# Designing a minibinder for an HPA2-related acetyltransferase

The target is a Thermoanaerobacteraceae protein of the group "histone acetyltransferase HPA2 and related acetyltransferases".

Target sequence: MENIEIIPVTEKSILSNFKKYLIKIYFEAYSSFPQYAYTHPREVKGYLQWLFNHSQGGFFVALEDTMPIGFISTDPSWEDHWLGEKVGEIHEIVVSPSSQKKGIGTLLLKKGIEFLQEKGHHTIGLWVGIENSKAQDFYKKHGFTPGPQAGKWLRMYLKLK

Starting binder: QTLDEFIAYFNHEKLKDFLRKHPKQDKAFLKKAALAEYDYYKHFFKRLLGATKEQLKEFVIRMFDIFEKLSKEVNQ

Here is the predicted structure of the unmutated complex.
């Protein structure tokens, strides 16, 4: 197996060091589904900052031989509008297309779930594009089940225990 | 479809519970609460709902009105 490390982004300086690579990965990952993504680097830059600000340590970068190849951003305090309670949210999970067949998405997802469990959550939520059946199947394989739909997005939940 | 659908799903009893924990509920506080809802959901609105700047401004106004109404109900 390649030298794959999952590291936390716990400080603004760490985010700044990775930011240009994470923006590139974001655009590459959404190239097949641009309707679900921001289209300008400045928007993605602001989005990454927002993700970091709401992660409480739950922002992780996957490295292959010291190079970023994917990331996951979680939020342990997300207010779920449909359940009326706080859940462990996965706001973003992306993997470089050139690295997707190496199980990186599974490693990132498991890391994010572990973090949210350690924060006390037994319900984990996310939004996925209705037209992104591959991502939906990936989440279903990991125990997520469909919830409500909002526009072109599908809510999915993982119930632990 | 839009912000209307999202606002309709806000649980007013949960918002009242939040307000009950904050004894000083003047207009400045209620405006901060509305702006905090905007900041919390802004990427959801922009990205998932495709909200315009005008719709985002309208969201803040409507949340302030909701908080103002619920504050009166809590402190009747």
């Amino acid at each position: 197996m390649e030298n794959i490390e999952i590291i936390p982004v716990t400080e603004k300086s760490i985010l700044s060091n990775f930011k240009k690579y994470l923006i590139k990965i974001y655009f590459e990952a959404y190239s097949s589904f641009p309707q679900y993504a921001y289209t300008h680097p400045r928007e993605v830059k602001g989005y990454l900052q927002w993700l970091f600000n709401h992660s409480q340590g739950g922002f992780f970068v996957a490295l292959e031989d010291t190079m970023p190849i994917g990331f996951i951003s979680t939020d342990p305090s997300w207010e779920d509008h449909w359940l009326g309670e706080k859940v462990g949210e996965i706001h973003e999970i992306v993997v470089s297309p050139s690295s997707q067949k190496k199980g990186i998405g599974t490693l990132l997802l498991k890391k994010g779930i572990e973090f949210l469990q350690e924060k006390g959550h037994h319900t984990i939520g996310l939004w996925v594009g209705i037209e992104n059946s591959k991502a939906q199947d990936f989440y279903k394989k990991h125990g997520f089940t469909p919830g409500p739909q909002a526009g072109k997005w599908l809510r999915m939940y993982l119930k632990l225990k | 479809q839009t912000l209307d659908e999202f606002i309709a799903y806000f649980n007013h009893e949960k918002l009242k519970d939040f307000l009950r924990k904050h004894p000083k509920q003047d207009k400045a506080f209620l405006k901060k609460a509305a702006l905090a809802e905007y900041d919390y959901y802004k990427h959801f609105f922009k990205r998932l709902l495709g909200a315009t700047k005008e719709q985002l401004k309208e969201f803040v106004i409507r949340m302030f009105d909701i908080f103002e109404k619920l504050s009166k109900e809590v402190n009747q």

All structures and binding outcomes here are computed predictions, and none comes from an experiment.

## Helix 3 and the target's aromatic residues

What do Lys42Val and Arg47Trp do to the starting binder, the first parent? In helix 3, Lys42 rests on target Trp50, while Arg47 hydrogen-bonds to target Tyr30, Tyr36 and Tyr47 and pairs with Glu92. The mutant is predicted to impair binding. It cannot be placed reliably on the target, so contacts offer no explanation.

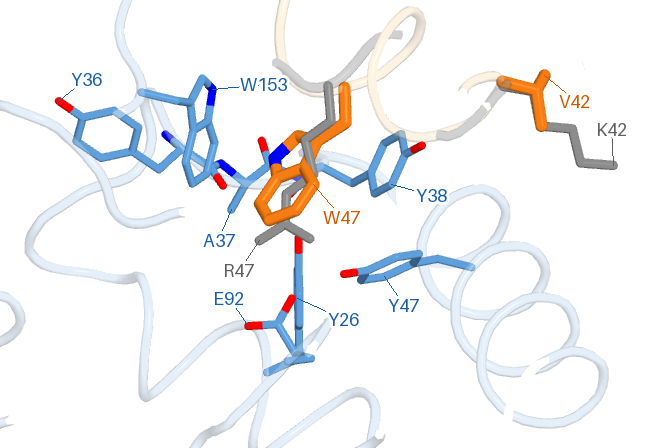
Arg47Trp and Lys42Val, with old side chains gray, new ones orange, and target residues, including Tyr47 and Glu92, blue. Each close-up shows one of several predicted models, with close polar atoms joined by dashes; the text goes by what most predictions agree on, which may be fewer bonds.

What about Tyr40Arg with Leu48Lys? Tyr40 lies against target His54, Trp78 and Glu79, and Leu48 against Trp127 and Trp153. Predicted binding improves greatly, and this mutant becomes the parent. Arg40 retains contact with target Trp78 and the Ser77 backbone, Lys48 keeps both tryptophans, and binder Asp39 gains a hydrogen bond to target His54. Removing the ring may free that histidine, though either mutation could be responsible.

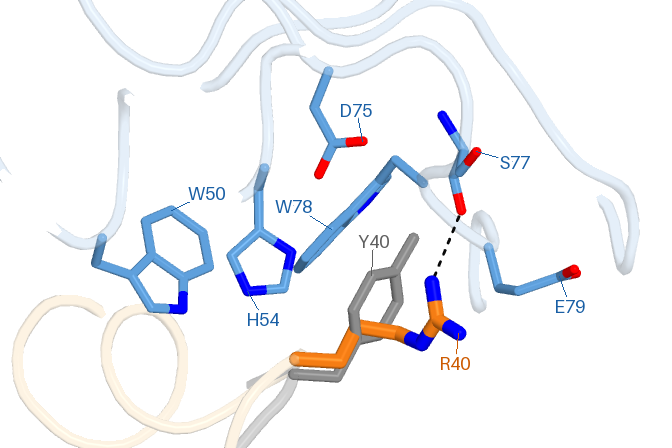
Tyr40Arg beside target His54, Ser77 and Trp78.

How do Arg47Ser and Lys48Glu fare, replacing the side chains that meet target Glu92, the nearby tyrosines, Trp127 and Trp153? They are predicted to impair binding severely. The binder shifts, with Ser47 bonding to the target's Gln35 backbone and Glu48 pairing with its Lys152. Swapping two positive charges for a negative one may suit the original site poorly.

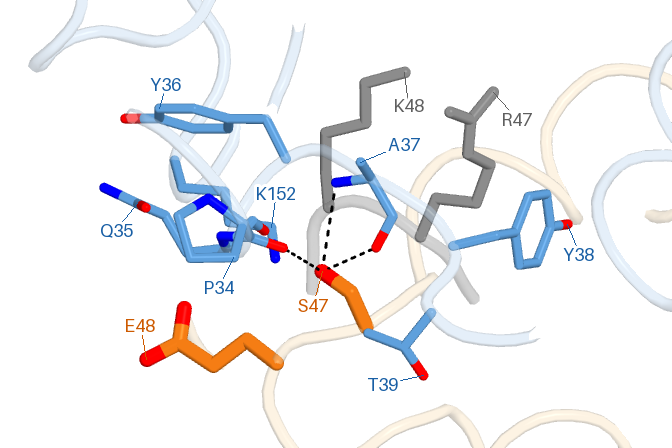
Arg47Ser and Lys48Glu near target Gln35 and Lys152, with the old binder overlaid on the new pose.

Do Gln1Asn and Tyr41Arg matter? Gln1 has no stable partner, while Tyr41 touches target Trp78 and bonds to the Glu79 backbone. Predicted binding is essentially unchanged, and the parent stays. Arg41 only grazes Glu79, suggesting that the tyrosine's contacts are dispensable.

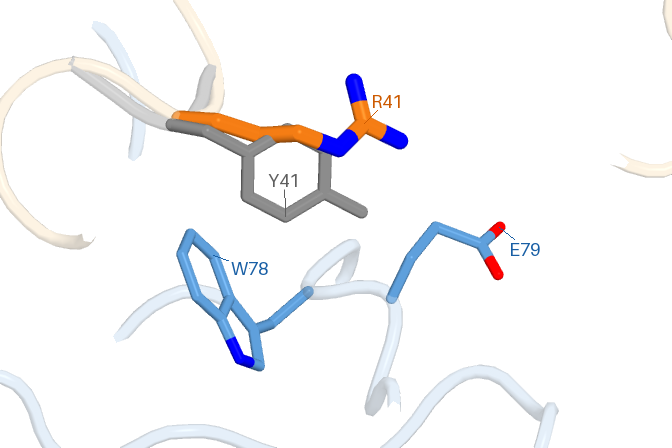
Tyr41Arg with target Trp78 and Glu79.

## Around target Glu79 and Trp50

What follows from Lys14Tyr and Lys42Asp? Lys14, in helix 2, forms a salt bridge with target Glu79, and Lys42 lies on Trp50. A large loss of binding is predicted. Tyr14 settles against target Glu79, His81, Gly84 and Glu85, but Asp42 has no lasting contact, perhaps because a short acid cannot cover a tryptophan as lysine does.

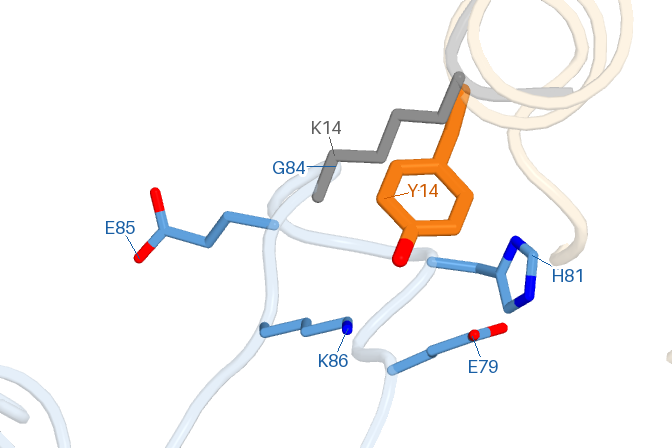
Lys14Tyr near target Glu79 and His81, with the old binder overlaid on the new pose.

How does the parent respond to Arg40Ser and Lys46Ile? Arg40 contacts target Ser77 and Trp78, while Lys46 brushes Tyr38. The pair is predicted to impair binding. Ile46 sits more fully on Tyr38, but Ser40 loses the bond to Ser77, probably for lack of reach.

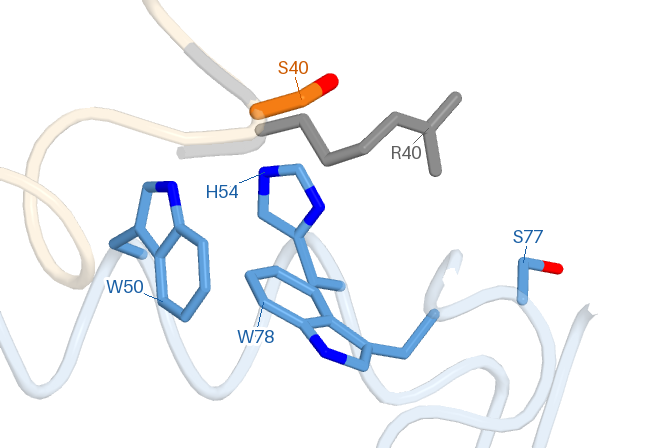
Arg40Ser beside target Trp50, Ser77 and Trp78.

And Asp39Leu with Lys42Arg? Asp39 bonds to target His54 and, through its backbone, to Trp50, which Lys42 also touches. Binding is predicted to suffer badly. Leu39 keeps only the backbone bond, and Arg42 merely skims target Gly46 and Trp50. Leucine's inability to hydrogen-bond with the histidine may contribute.

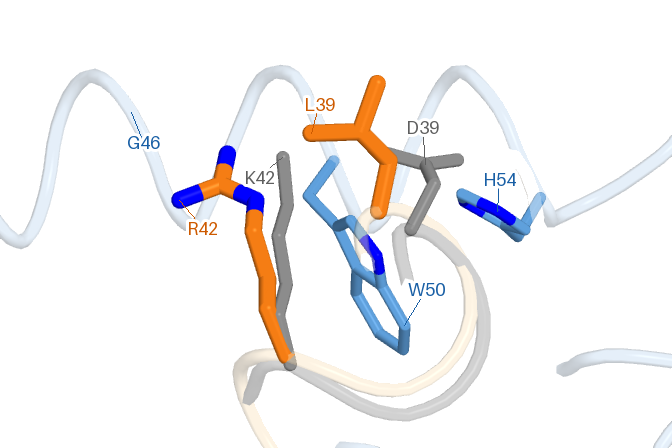
Asp39Leu and Lys42Arg with target Gly46, Trp50 and His54.

## Around target Trp127 and Trp153

What happens when Arg47Ile and Lys48Tyr replace the partners of target Glu92 and of Trp127 and Trp153? Predicted binding falls sharply. In a shifted pose, Ile47 touches the target's tyrosines without hydrogen bonds, and Tyr48 leaves Trp127 to lie against Tyr36 and Trp153. Nonpolar contact here seems insufficient to hold the original orientation.

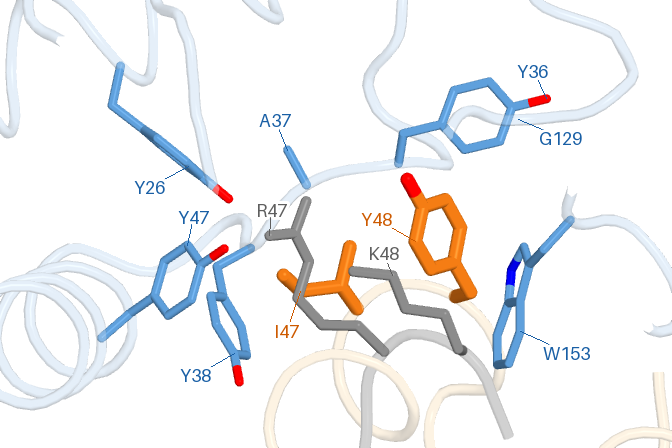
Arg47Ile and Lys48Tyr among target Tyr36, Tyr38, Tyr47 and Trp153.

Where do Tyr41Ser and Lys48Glu lead? Tyr41 meets target Trp78 and Glu79, and Lys48 spans Trp127 and Trp153. This mutant is predicted to impair binding greatly. The binder moves, Ser41 finds no partner, and Glu48 trades Trp127 for target Gly151 and Lys152. Both Glu48 mutants shift, which suggests that an acid fits this spot poorly.

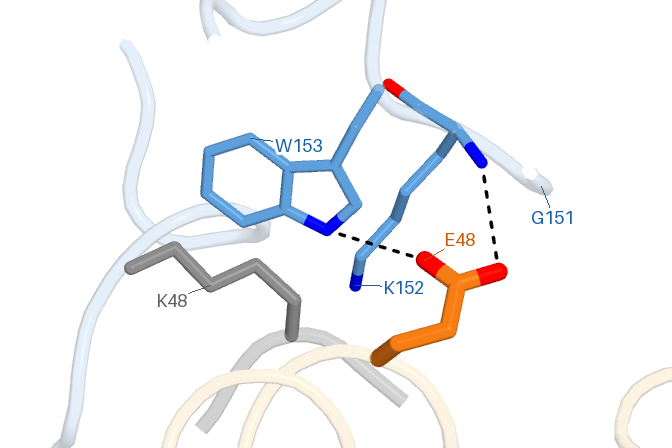
Lys48Glu near target Gly151, Lys152 and Trp153, with the old binder overlaid on the new pose.

What if Phe6Thr accompanies Lys48Leu? Phe6, in helix 1, leans on target His81, and Lys48 on the two tryptophans. The prediction is much weaker binding. Leu48 still touches both rings, whereas Thr6 loses His81. That lost aromatic contact is a plausible cause, but the return to leucine may also cost something.

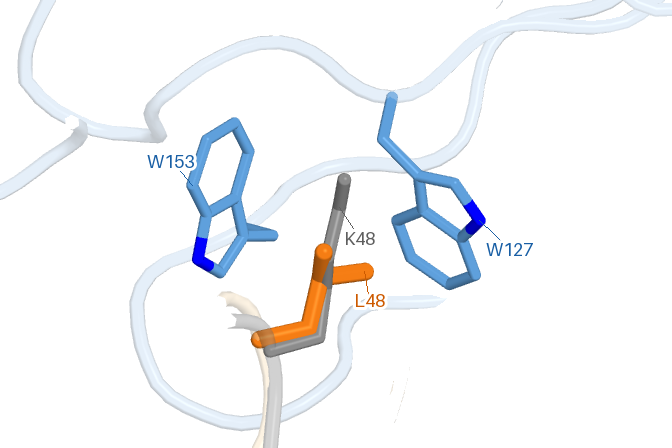
Lys48Leu against target Trp127 and Trp153.

## Around target Tyr38 and His54

What is the effect of Lys14Phe and Lys46Asn? Lys14 bonds to target Glu79 and the Gly84 backbone, and Lys46 lightly touches Tyr38. Predicted binding holds about level, so the parent is retained. Phe14 covers the patch that Tyr14 did, perhaps offsetting the lost salt bridge, and Asn46 remains peripheral. This hints that Lys42Asp was the costlier partner of Lys14Tyr.

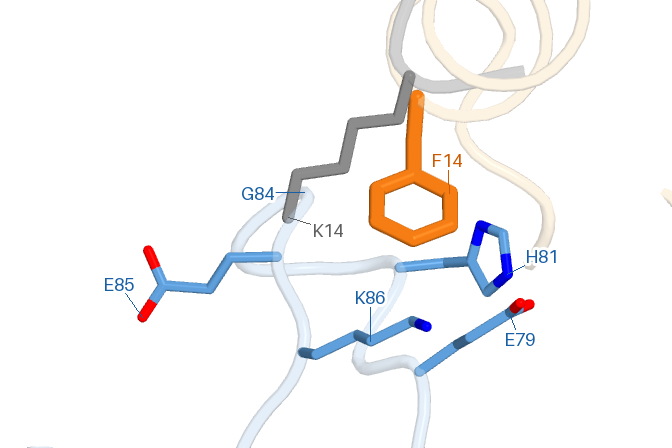
Lys14Phe near target Glu79, His81 and Gly84, with the old binder overlaid on the new pose.

How about Gln1Glu and Asp39Glu, changing the free amino terminus and the partner of target His54? Together they are predicted to impair binding. Glu1 grazes target Trp82 and Gln149, Glu39 misses His54, and binder Lys42 leaves target Trp50. With the charge at position 39 preserved, length appears to matter.

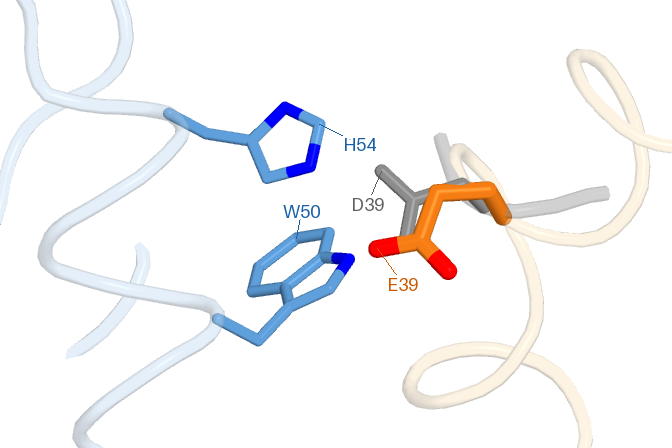
Asp39Glu with target Trp50 and His54.

What comes of Asp39Tyr and Arg40Ser, at neighbors that bond to target His54 and Ser77 respectively? A steep drop in binding is predicted. Both bonds disappear, though the Tyr39 backbone still holds target Trp50. Losing adjacent polar contacts probably loosens this part of helix 3.

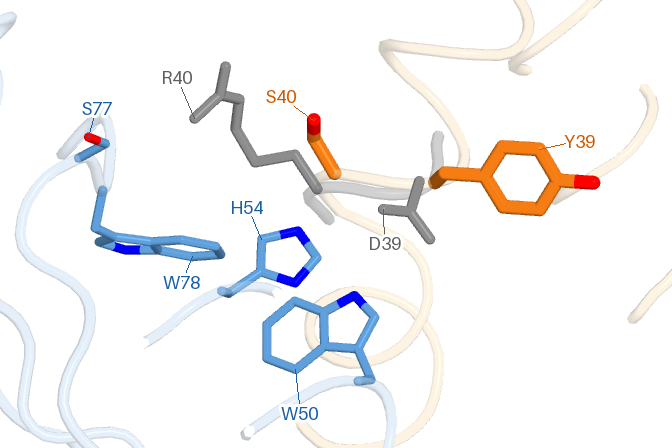
Asp39Tyr and Arg40Ser beside target Trp50, His54 and Ser77.

How does Asp39Met combine with His43Tyr? Asp39 engages target Trp50 and His54, while His43 bonds to Tyr38 and nestles against Tyr47 and Trp50. The combination is predicted to impair binding severely. No dependable bound arrangement emerges, so crowding by the larger tyrosine is only a guess.

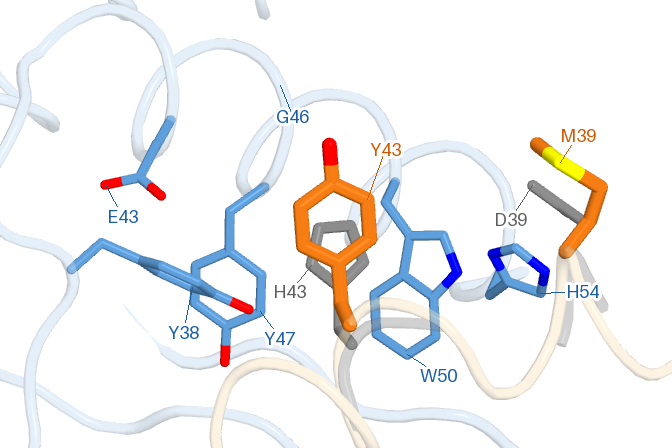
His43Tyr and Asp39Met with target Tyr38, Tyr47, Trp50 and His54.

## From the target's His81 loop to Trp153

What do Gln1Met and Tyr9Ser bring? Gln1 makes no steady contact, and Tyr9, in helix 1, rests on target His81. They are predicted to improve binding, and both pass into the parent. Met1 lies on target Trp82, and Ser9 hydrogen-bonds to His81. The new nonpolar contact, the new polar one, or both may help.

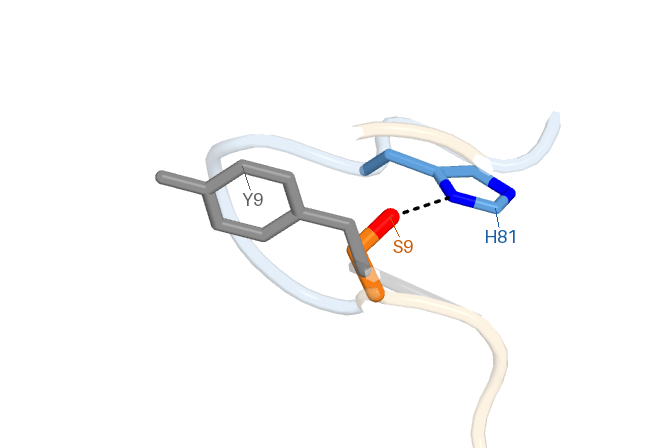
Tyr9Ser beside target His81.

How does this parent take Lys14Tyr and Lys42Leu, at the lysines facing target Glu79 and Trp50? Predicted binding weakens. Tyr14 bonds to Glu79 and touches target Lys86, but Leu42 loses Trp50. Since Phe14 seemed tolerated, position 42 is the likelier cause.

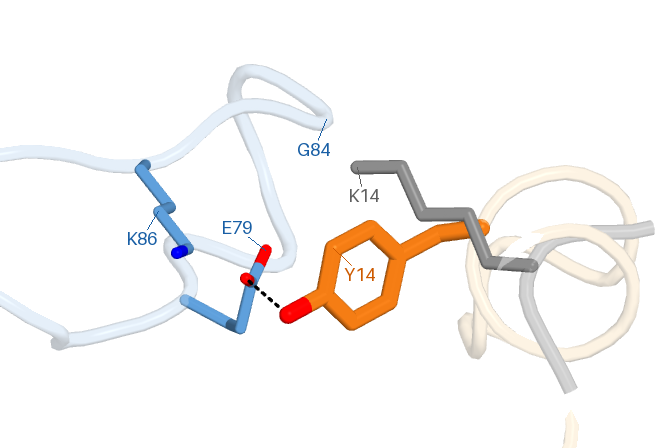
Lys14Tyr with target Glu79, Gly84 and Lys86.

What about Gln25Asn with Arg47Gln? Gln25 sits in a loop without a target partner, while Arg47 engages the target's tyrosines, Glu92 and Trp153. Little change in binding is predicted, and the parent stands. Gln47 keeps only contact with target Tyr38 and a backbone bond to Trp153. The contacts do not explain why losing so much costs so little.

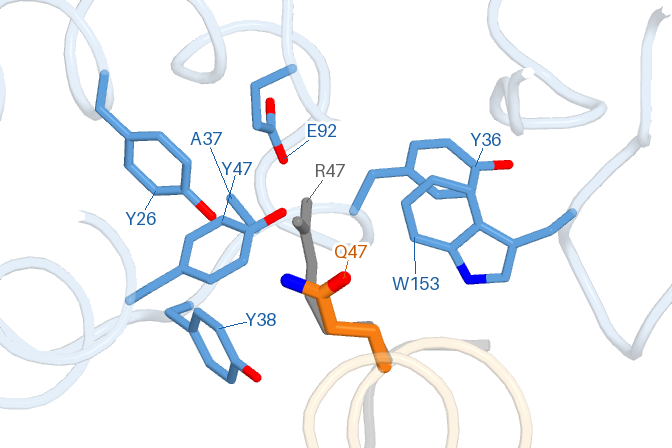
Arg47Gln among target Tyr38, Tyr47, Glu92 and Trp153.

What results from Phe45Leu and Lys48Val in helix 3? Phe45 has no regular target contact, and Lys48 lies across target Trp127 and Trp153. This mutant is predicted to improve binding and becomes the parent. Val48 touches both rings, Leu45 stays off the target, and binder Arg47 regains a hydrogen bond to target Tyr26. Compact valine may fit the rings well, although Leu45 could help indirectly.

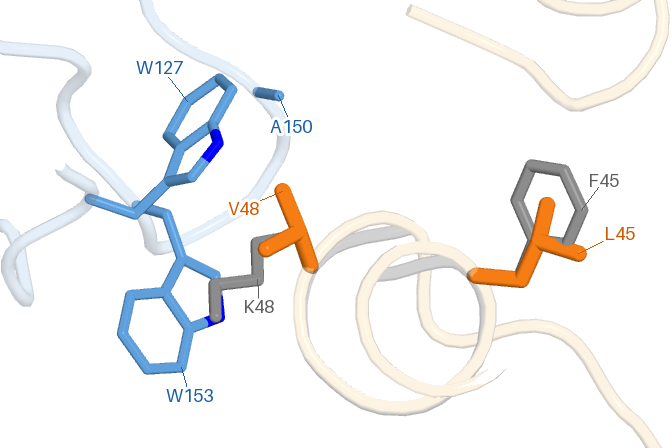
Lys48Val and Phe45Leu with target Trp127, Ala150 and Trp153.

## What this target wants

The best design carries Gln1Met, Tyr9Ser, Tyr40Arg, Phe45Leu and Leu48Val, and is predicted to bind far better than the start.

Final sequence: MTLDEFIASFNHEKLKDFLRKHPKQDKAFLKKAALAEYDRYKHFLKRVLGATKEQLKEFVIRMFDIFEKLSKEVNQ

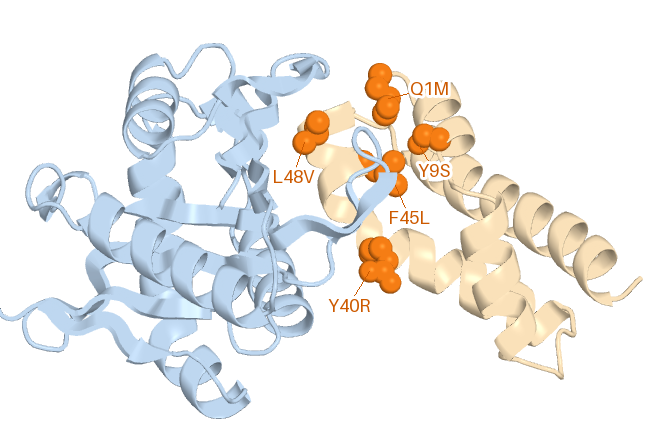
The final complex, with the target pale blue, the binder pale orange and side chains that differ from the start as orange spheres.

The predictions favor an interface carried by binder helix 3: a short acid, Asp39, for target His54; Lys42 along Trp50; His43 among Tyr38, Tyr47 and Trp50; and aromatic Phe44, never varied, against Trp78, Trp82 and Trp127. Arginine is favored at binder position 40, although it has no steady contact in the final complex. Position 47 suits a long polar side chain, arginine or glutamine, and position 48 suits valine or lysine against target Trp127 and Trp153.

At the target's His81 and Trp82 loop, the favored binder residues are nonpolar Met1, aromatic Phe6 and Phe10, and small polar Ser9. Binder positions 14, 41 and 46 appear more forgiving.

The predictions disfavor replacing Asp39, Lys42 or His43, shortening the side chain at 6 or 40, placing serine or a hydrophobic residue at 47, and putting glutamate at 48. Because every mutant changes two residues, each single-position preference remains an inference.